User: What surface does this antibody Fv cover on its target, an Rha family transcriptional regulator from Chengkuizengella sp. 2205SS18-9?

Target: MNQLVYIENNRVVTDSLTVAEVFNKAHDKVLRDIKNQMGKLEEAEEQEFNIANFGVIDYKDSRGRSQEKILLTEEAFTLIAFS

Starting Fv: VH: QVQLVQSGAEVKKPGSSVKVSCKASGGTFSNYAVGWVRQAPGQGLEWVGSVLPVFGITNYARKFQGRVTITADKSSNIAYMELTSLRFEDTAVYYCARRGPLTEEDYGRSTPNYKPVWGQGTTVTVSS VL: QSALTQPPSASGSPGQSVTISCTGTYNDPGSYDYISWYQQHAGKVPKLMIFEDSKRASGVPDRFSGSKSGNTASLTVSGLQAEDEADYYCSSLGSDDNARVFGGGTKLTVL

Computed backbone of the complex, before any changes:
């Protein structure tokens, strides 16, 4: 059973890969939706929210290749989930 | 256009510490990691470590674990690398670098402020 | 503990093609990651040329091309020009997440 949230540096976070797994969605689609929302925040001059609530990190996929995922705060996940 | 502007050259004695700064100028704070790479005179590039500013997540090369601390201050848009217990072999130019997207499809979504960029380098000389 | 092995030097005449190799030490088939290539002129900061094995970074001329087969990546510079004289480094993420490794570098001389 996958948990949606976990602790990273004393913060409750989730990530795009975990969201994709928990909600049975393609990871590429989850990434696209998150990046589109980040783009909307930038257009609305809300870049401080982007800087504080989203981070891009690498993980190794099952074939050993580096892929990107996006780490989200609870605040960022709430924004993504209800938009 | 984003530039990474590093602090000035430093001359240090063996056993001391150095703290190099790296400020993003002309752009917004990146959602991507800031890495540190050094180059000793006449030598190749050597990765030191990185920090993801938004969450403070760090990764250090095994060679430097225990001697390096990499931090970022999101409010000032500055990253730092501190290297302690300096040795003559630590004499090098230290670069900060902000990486961009990993793949071409992510590249297409990046603004100019998310392009990979290197700082000008900070020369650290360890000398008695 | 990845290591990337490059020849220490390469050379070519103007207009020719030169290929620089970058070989991983892993013997295990299928165990490889994306290779990037950096160019560094003397006294200058490194510049990203190739990422994702074969993709040119923005503003990089198409005479620079990258490829990878197995654990060996290649940078090919065609139509060699005097300005291509520089040091070239391959790089990859190593076995640890976010741990980056650089090759030892190749000095390209244009004759």
């Amino acid at each position: 059973m996958n948990q949606l949230v976990y602790i990273e540096n004393n913060r409750v976070v989730t990530d795009s890969l975990t969201v994709a797994e928990v909600f049975n969605k393609a990871h590429d689609k989850v990434l696209r939706d998150i990046k589109n929302q980040m783009g909307k925040l930038e257009e609305a001059e809300e870049q401080e929210f982007n800087i504080a609530n989203f981070g891009v990190i690498d993980y190794k996929d099952s074939r050993g290749r580096s892929q990107e995922k996006i780490l989200l705060t609870e605040e960022a996940f709430t924004l993504i989930a209800f938009s | 256009q984003v530039q990474l502007v590093q602090s000035g050259a430093e001359v240090k004695k063996p056993g001391s510490s150095v703290k190099v700064s790296c400020k993003a100028s002309g752009g917004t704070f990146s959602n991507y990691a800031v890495g540190w790479v050094r180059q000793a005179p006449g030598q190749g590039l050597e990765w030191v470590g990185s920090v993801l500013p938004v969450f403070g997540i760090t990764n250090y090369a095994r060679k430097f674990q225990g001697r390096v601390t990499i931090t970022a201050d999101k409010s000032s848009n500055i990253a730092y690398m501190e290297l302690t217990s300096l040795r003559f072999e630590d004499t090098a130019v230290y670069y900060c670098a902000r990486r961009g997207p990993l793949t071409e499809e992510d590249y297409g979504r990046s603004t100019p402020n998310y392009k990979p960029v290197w700082g000008q380098g900070t020369t650290v000389t360890v000398s008695s | 503990q990845s290591a990337l092995t490059q020849p220490p030097s390469a050379s070519g005449s103007p207009g020719q093609s030169v290929t620089i190799s970058c070989t991983g030490t892993y013997n295990d088939p299928g165990s490889y990651d994306y290779i990037s290539w950096y160019q560094q002129h003397a006294g200058k900061v490194p510049k990203l040329m190739i990422f994702e094995d074969s993709k040119r970074a923005s503003g990089v001329p198409d005479r620079f091309s990258g490829s990878k087969s197995g654990n060996t990546a290649s940078l090919t510079v065609s139509g060699l020009q005097a300005e291509d004289e520089a040091d070239y480094y391959c790089s990859s993420l190593g076995s640890d997440d976010n741990a980056r490794v650089f090759g030892g570098g190749t000095k390209l001389t244009v004759l």

Reply: It mainly covers the target's strands around F54 to K60 and R65 to E68, with CDR-H2 reaching a patch around V13 and L71. All structures here, and all verdicts on whether binding rises, falls or holds, are computed rather than measured. Numbering is sequential along each chain. Binder residues carry VH or VL, and unlabelled residues are the target's.

User: VH R109 grazes R32, K35 and N36, and VL Y32 grazes R65. Is the candidate with VH R109->E and VL Y32->V predicted to be the better binder?

Reply: No, predicted worse, so the start remains the baseline. Neither replacement keeps a steady contact, and VL D33 loses its K60 salt bridge and its hydrogen bond to the S66 backbone. The tyrosine may help position that neighbour.

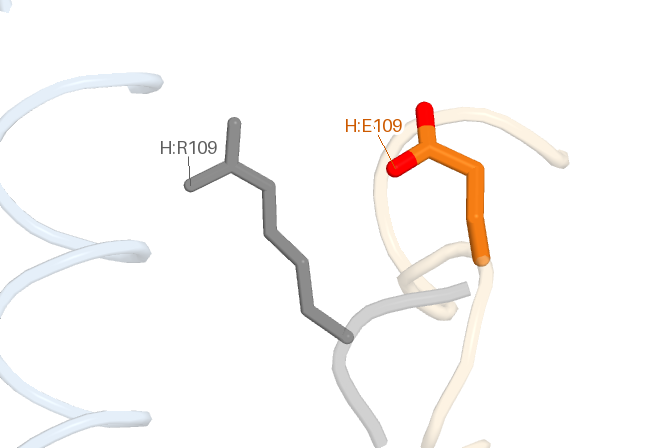
VH R109->E is overlaid with no target residue near enough to draw; close-ups show old side chains gray, new ones orange and target residues blue. The close-ups each come from a single predicted structure, whose polar contacts are dashed; the text goes by what most predictions agree on, which may be fewer bonds.

User: VH R99 forms salt bridges with D58 and E68, while VH L102 lies against S66 to E68. In which direction do VH R99->H and VH L102->K push binding?

Reply: Nowhere; predicted binding stays about level, and the baseline stands. The histidine has no stable contact and the lysine only brushes E68, suggesting the old contacts are dispensable.

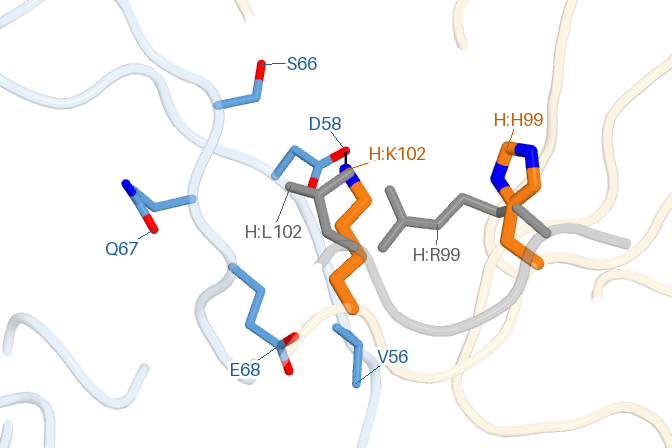
VH R99->H and VH L102->K appear with V56, D58 and S66 to E68.

User: VH Y32 rests on V56, and the VL G94 backbone hydrogen-bonds to K60. In what direction, if any, would VH Y32->D with VL G94->Y move binding?

Reply: Downward, by prediction. The aspartate still touches V56, but the K60 bond disappears. That loss, or placing a charge against nonpolar valine, could be responsible.

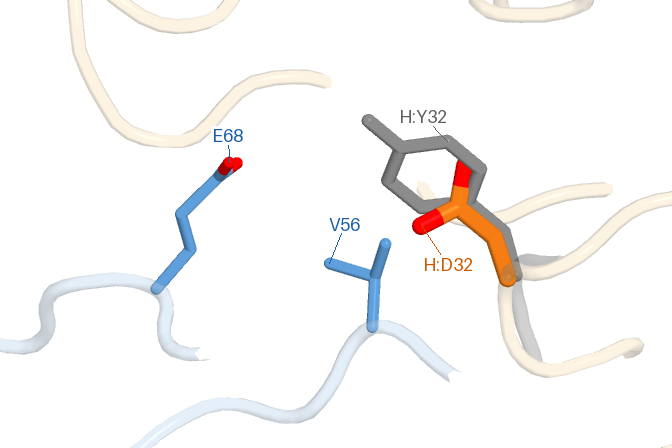
VH Y32->D appears with V56 and E68.

User: VH L52 touches G55, while VL D97 has no steady partner. Predict the outcome of VH L52->I and VL D97->K on complex formation.

Reply: Complex formation is predicted to be disfavoured. The isoleucine meets I57 instead, and the lysine finds no partner. Branching nearer the backbone may fit this strand poorly, though the charge reversal could also matter.

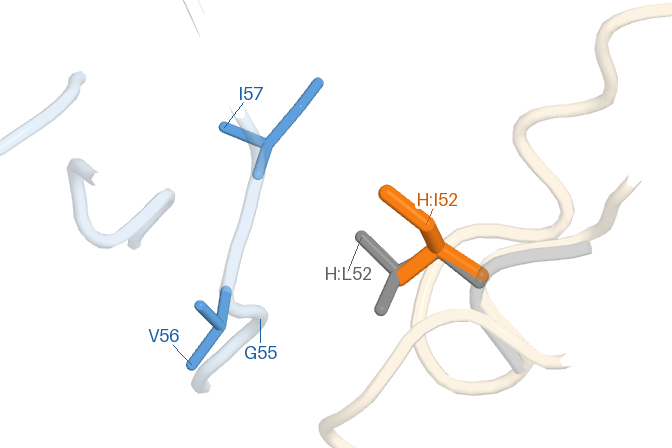
VH L52->I appears with G55, V56 and I57.

User: VH N31 touches M38 and hydrogen-bonds to the backbones of N50, F54 and V56; VL L93 touches D58. Do VH N31->I and VL L93->M compromise recognition?

Reply: No, predicted recognition improves, and this candidate becomes the baseline. The isoleucine keeps the V56 backbone bond and nestles against M38, F54 and V56. The methionine spans D58, Y59, K60 and S66, with a backbone bond to K60. Broader packing probably helps, but neither mutation is tested alone.

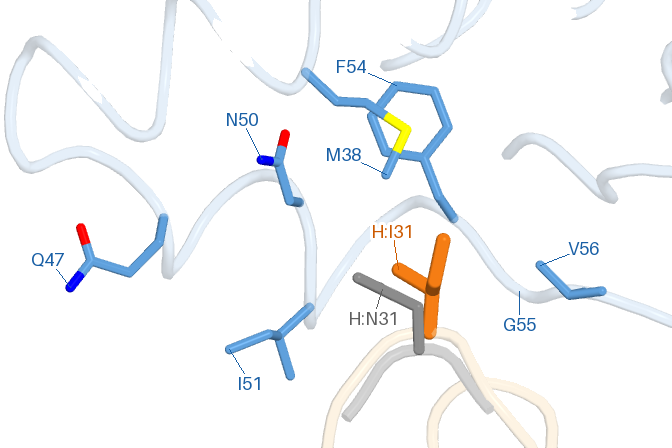
VH N31->I appears with M38, N50, F54 and V56.

User: VH D106 forms a salt bridge with K35, and VL N98 hydrogen-bonds to the D58 backbone. Is the candidate with VH D106->E and VL N98->S predicted to bind better?

Reply: No, predicted comparable, so neither is kept. Glutamate preserves the bridge, as its charge would suggest, while serine lets go of D58. A backbone bond gained between VL G94 and K60 may compensate.

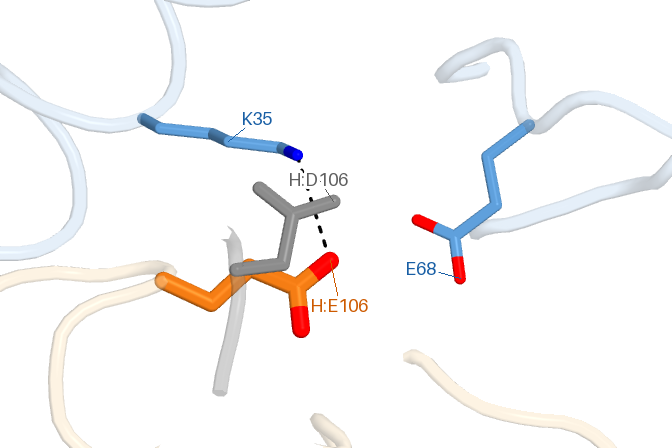
VH D106->E appears with K35 and E68.

User: VH Y114 leans on E42, and VL N98 still holds D58. Which way do VH Y114->R and VL N98->R push binding?

Reply: Neither way; modelled binding stays about the same. VH R114 has no lasting contact, while VL R98 lies along I57 and D58, perhaps replacing the hydrogen bonds with packing by its long side chain.

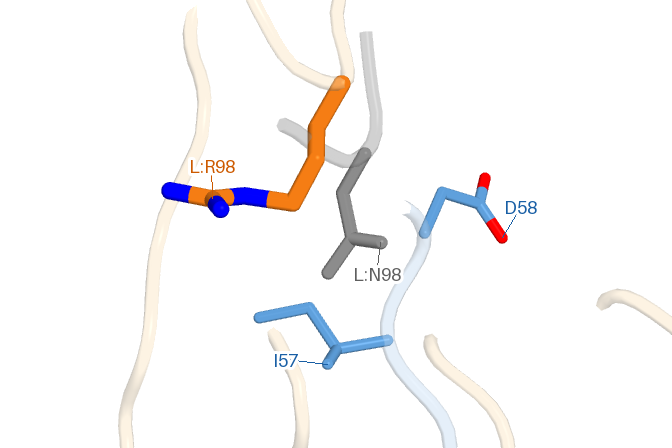
VL N98->R is overlaid beside I57 and D58.

User: VH L102 contacts D58 and S66 to E68, with a backbone bond to E68; VL D96 has no steady contact. Where, if anywhere, would VH L102->V and VL D96->G move binding?

Reply: Upward in the prediction, and both join the baseline. Neither new residue touches the target consistently, so the contacts do not explain the gain.

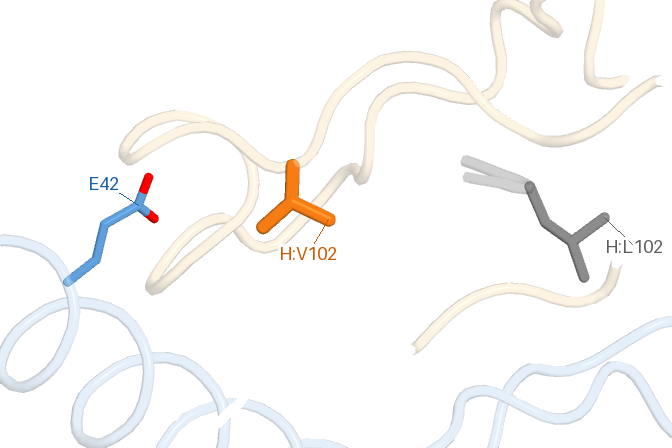
VH L102->V is overlaid beside E42.

User: VH Y107 covers K35, M38, G39 and E42, while VH Y114 now lacks a stable contact. Predict the effect of VH Y107->R and VH Y114->L on complex formation.

Reply: They are predicted to leave it essentially unaffected. The arginine merely skims N36 and the leucine stays unengaged, so the tyrosine's packing on this helix seems inessential.

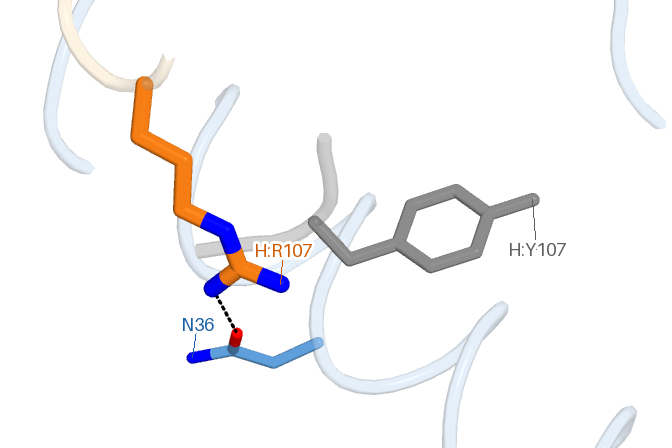
VH Y107->R is overlaid beside N36.

User: VH R99 still pairs with D58 and E68, and VL G30 has no regular partner. Do VH R99->F and VL G30->Q compromise recognition?

Reply: No, predicted recognition is about unchanged. Phenylalanine gives up both salt bridges, while glutamine reaches K60. VL R100 now pairs with D58, possibly standing in for the missing charge.

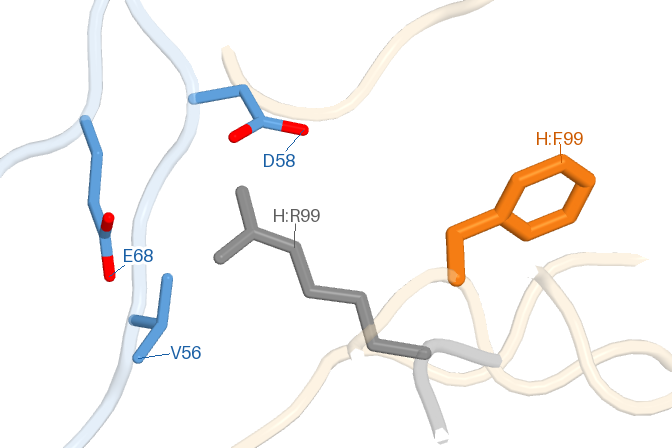
VH R99->F appears with V56, D58 and E68.

User: VH Y107 still sits on the helix from K35 to E42, and VH S110 has no steady contact. Is the candidate with VH Y107->P and VH S110->T predicted to be the better binder?

Reply: Yes, predicted better, and it becomes the baseline. Proline rests on R32 and K35, with a backbone bond to K35. Threonine packs against D28 and L31, hydrogen-bonds to Q67 and pairs backbones with E68. Proline's rigidity may settle CDR-H3 where threonine, with both a methyl and a hydroxyl, can link helix and strand.

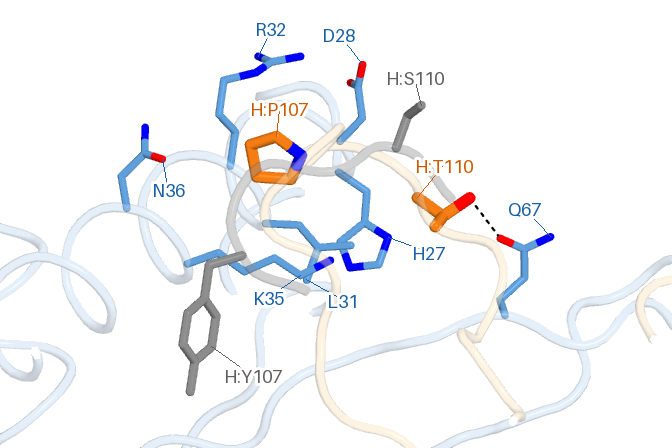
VH Y107->P and VH S110->T are overlaid beside D28, L31, R32, K35 and Q67.

User: VH T110 holds those contacts, and VL Y32 brushes R65. In which direction do VH T110->V and VL Y32->M push binding?

Reply: Downward, as computed. Valine retains D28 and L31 but loses the Q67 and E68 bonds, and methionine makes no stable contact. The missing threonine hydroxyl is a plausible cause, although both candidates replacing VL Y32 fare worse.

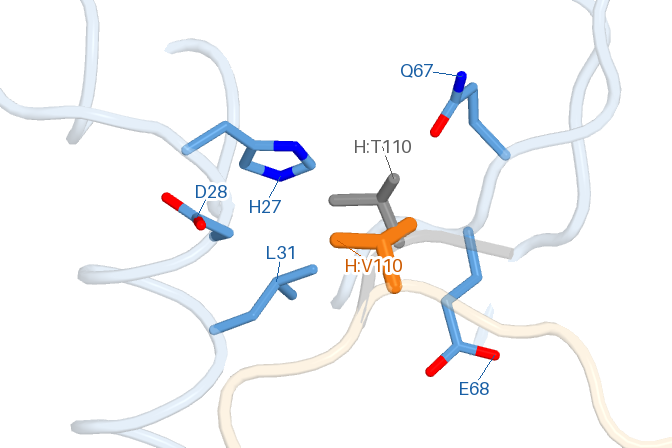
VH T110->V appears with D28, L31, Q67 and E68.

User: VH L52 lies on G55 and I57, and VL D97 now touches I57 too. In what direction, if any, would VH L52->N and VL D97->H move binding?

Reply: Sharply downward, by prediction. Asparagine trades the packing for a hydrogen bond to the V56 backbone, and histidine loses I57. Leucine's nonpolar shape probably suits this spot, but both candidates replacing it also replace VL D97, so the cause is unresolved.

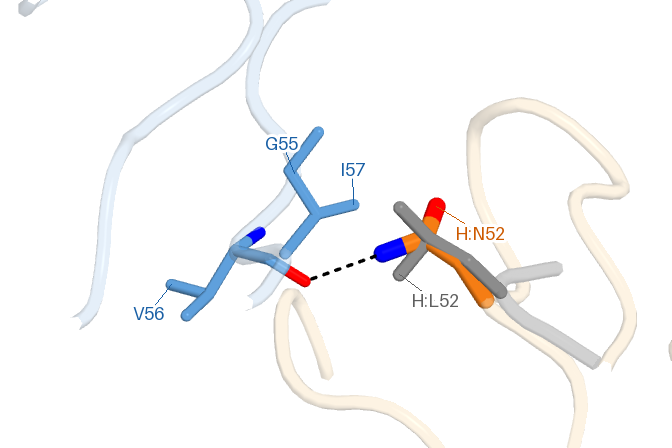
VH L52->N appears with G55, V56 and I57.

User: VH T28 just reaches I51, and VL D53 has no steady partner. Predict how VH T28->I and VL D53->G affect complex formation.

Reply: It is expected to stay much the same. Isoleucine settles against Q47 and I51, while glycine remains unengaged. VL D33 loses its R65 packing and its bond to the S66 backbone, perhaps cancelling any gain.

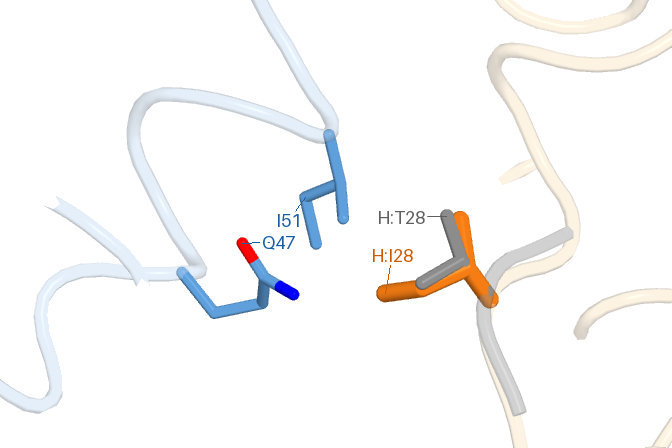
VH T28->I appears with Q47 and I51.

User: VH G108 skims D28, L31 and R32; VL D33 contacts R65 and hydrogen-bonds to S66. Do VH G108->Y and VL D33->L compromise recognition?

Reply: Yes, predicted recognition is compromised. Tyrosine finds K35 and M38, but leucine only grazes K60, G64 and S66. Its side chain cannot hydrogen-bond, which may explain the drop, as may losing glycine's flexibility.

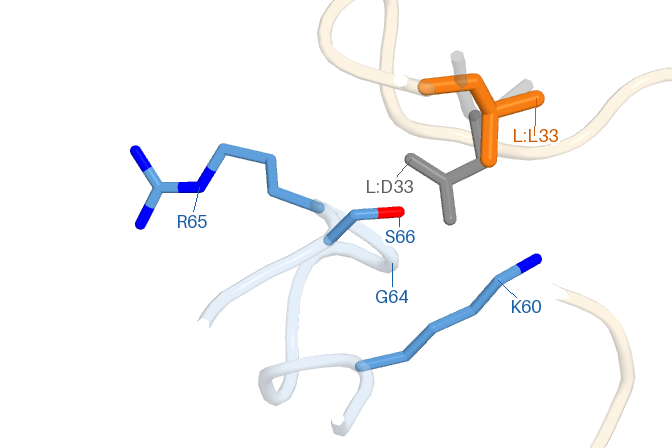
VL D33->L appears with K60, G64, R65 and S66.

User: VH I31 now touches I51 and F54 and pairs backbones with V56; VH V102 touches K35. Is the candidate with VH I31->N and VH V102->Y predicted to bind better?

Reply: No, predicted comparable, and the baseline stands. Asparagine keeps the V56 bond and regains those to N50 and F54, while tyrosine meets K35 and M38. Hydrogen bonding and nonpolar packing both seem workable at VH position 31.

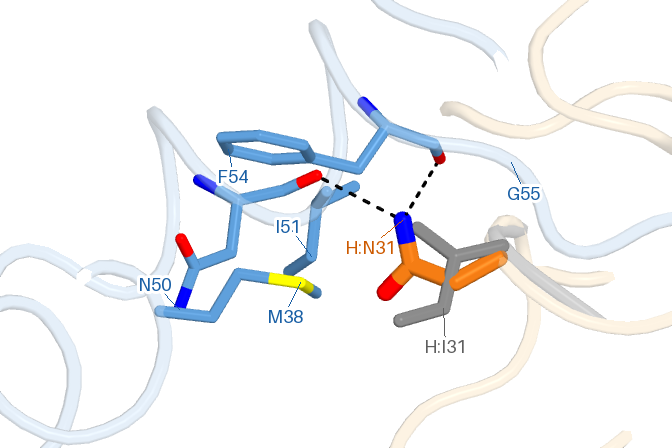
VH I31->N appears with M38, N50, I51 and F54.

User: Which design comes out best overall?

Reply: The one carrying VH N31->I, VH L102->V, VH Y107->P, VH S110->T, VL L93->M and VL D96->G. It is predicted to bind far better than the start, with a confidently modelled interface.

Final Fv: VH: QVQLVQSGAEVKKPGSSVKVSCKASGGTFSIYAVGWVRQAPGQGLEWVGSVLPVFGITNYARKFQGRVTITADKSSNIAYMELTSLRFEDTAVYYCARRGPVTEEDPGRTTPNYKPVWGQGTTVTVSS VL: QSALTQPPSASGSPGQSVTISCTGTYNDPGSYDYISWYQQHAGKVPKLMIFEDSKRASGVPDRFSGSKSGNTASLTVSGLQAEDEADYYCSSMGSGDNARVFGGGTKLTVL

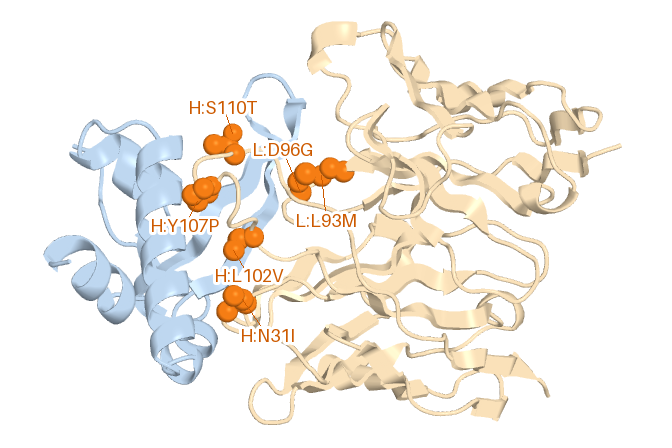
The whole final complex shows the target pale blue, the binder pale orange and side chains differing from the start as orange spheres.

User: What does this target want from a binder?

Reply: The predictions favour nonpolar packing along its strands, supported by backbone hydrogen bonds: aromatic VH Y32 on V56, VH L52 on G55 and I57, and long, flexible VL M93 across D58 to K60. VH F55 covers the patch around V13 and L71, though no mutation tests it. They also favour VH P107 with VH T110 against the helix from D28 to K35, and hydrogen-bonding side chains at VH T110 and VL D33 for Q67 and S66.

VH positions 31, 99 and 102 and VL position 98 appear more tolerant. The predictions argue against a charge at VH position 32, nonpolar replacements for VH T110 or VL D33, bulk at VH G108 or VL G94, and replacing VH L52, VL Y32 or VL D97. Because the mutations come in pairs, each single-position preference remains an inference.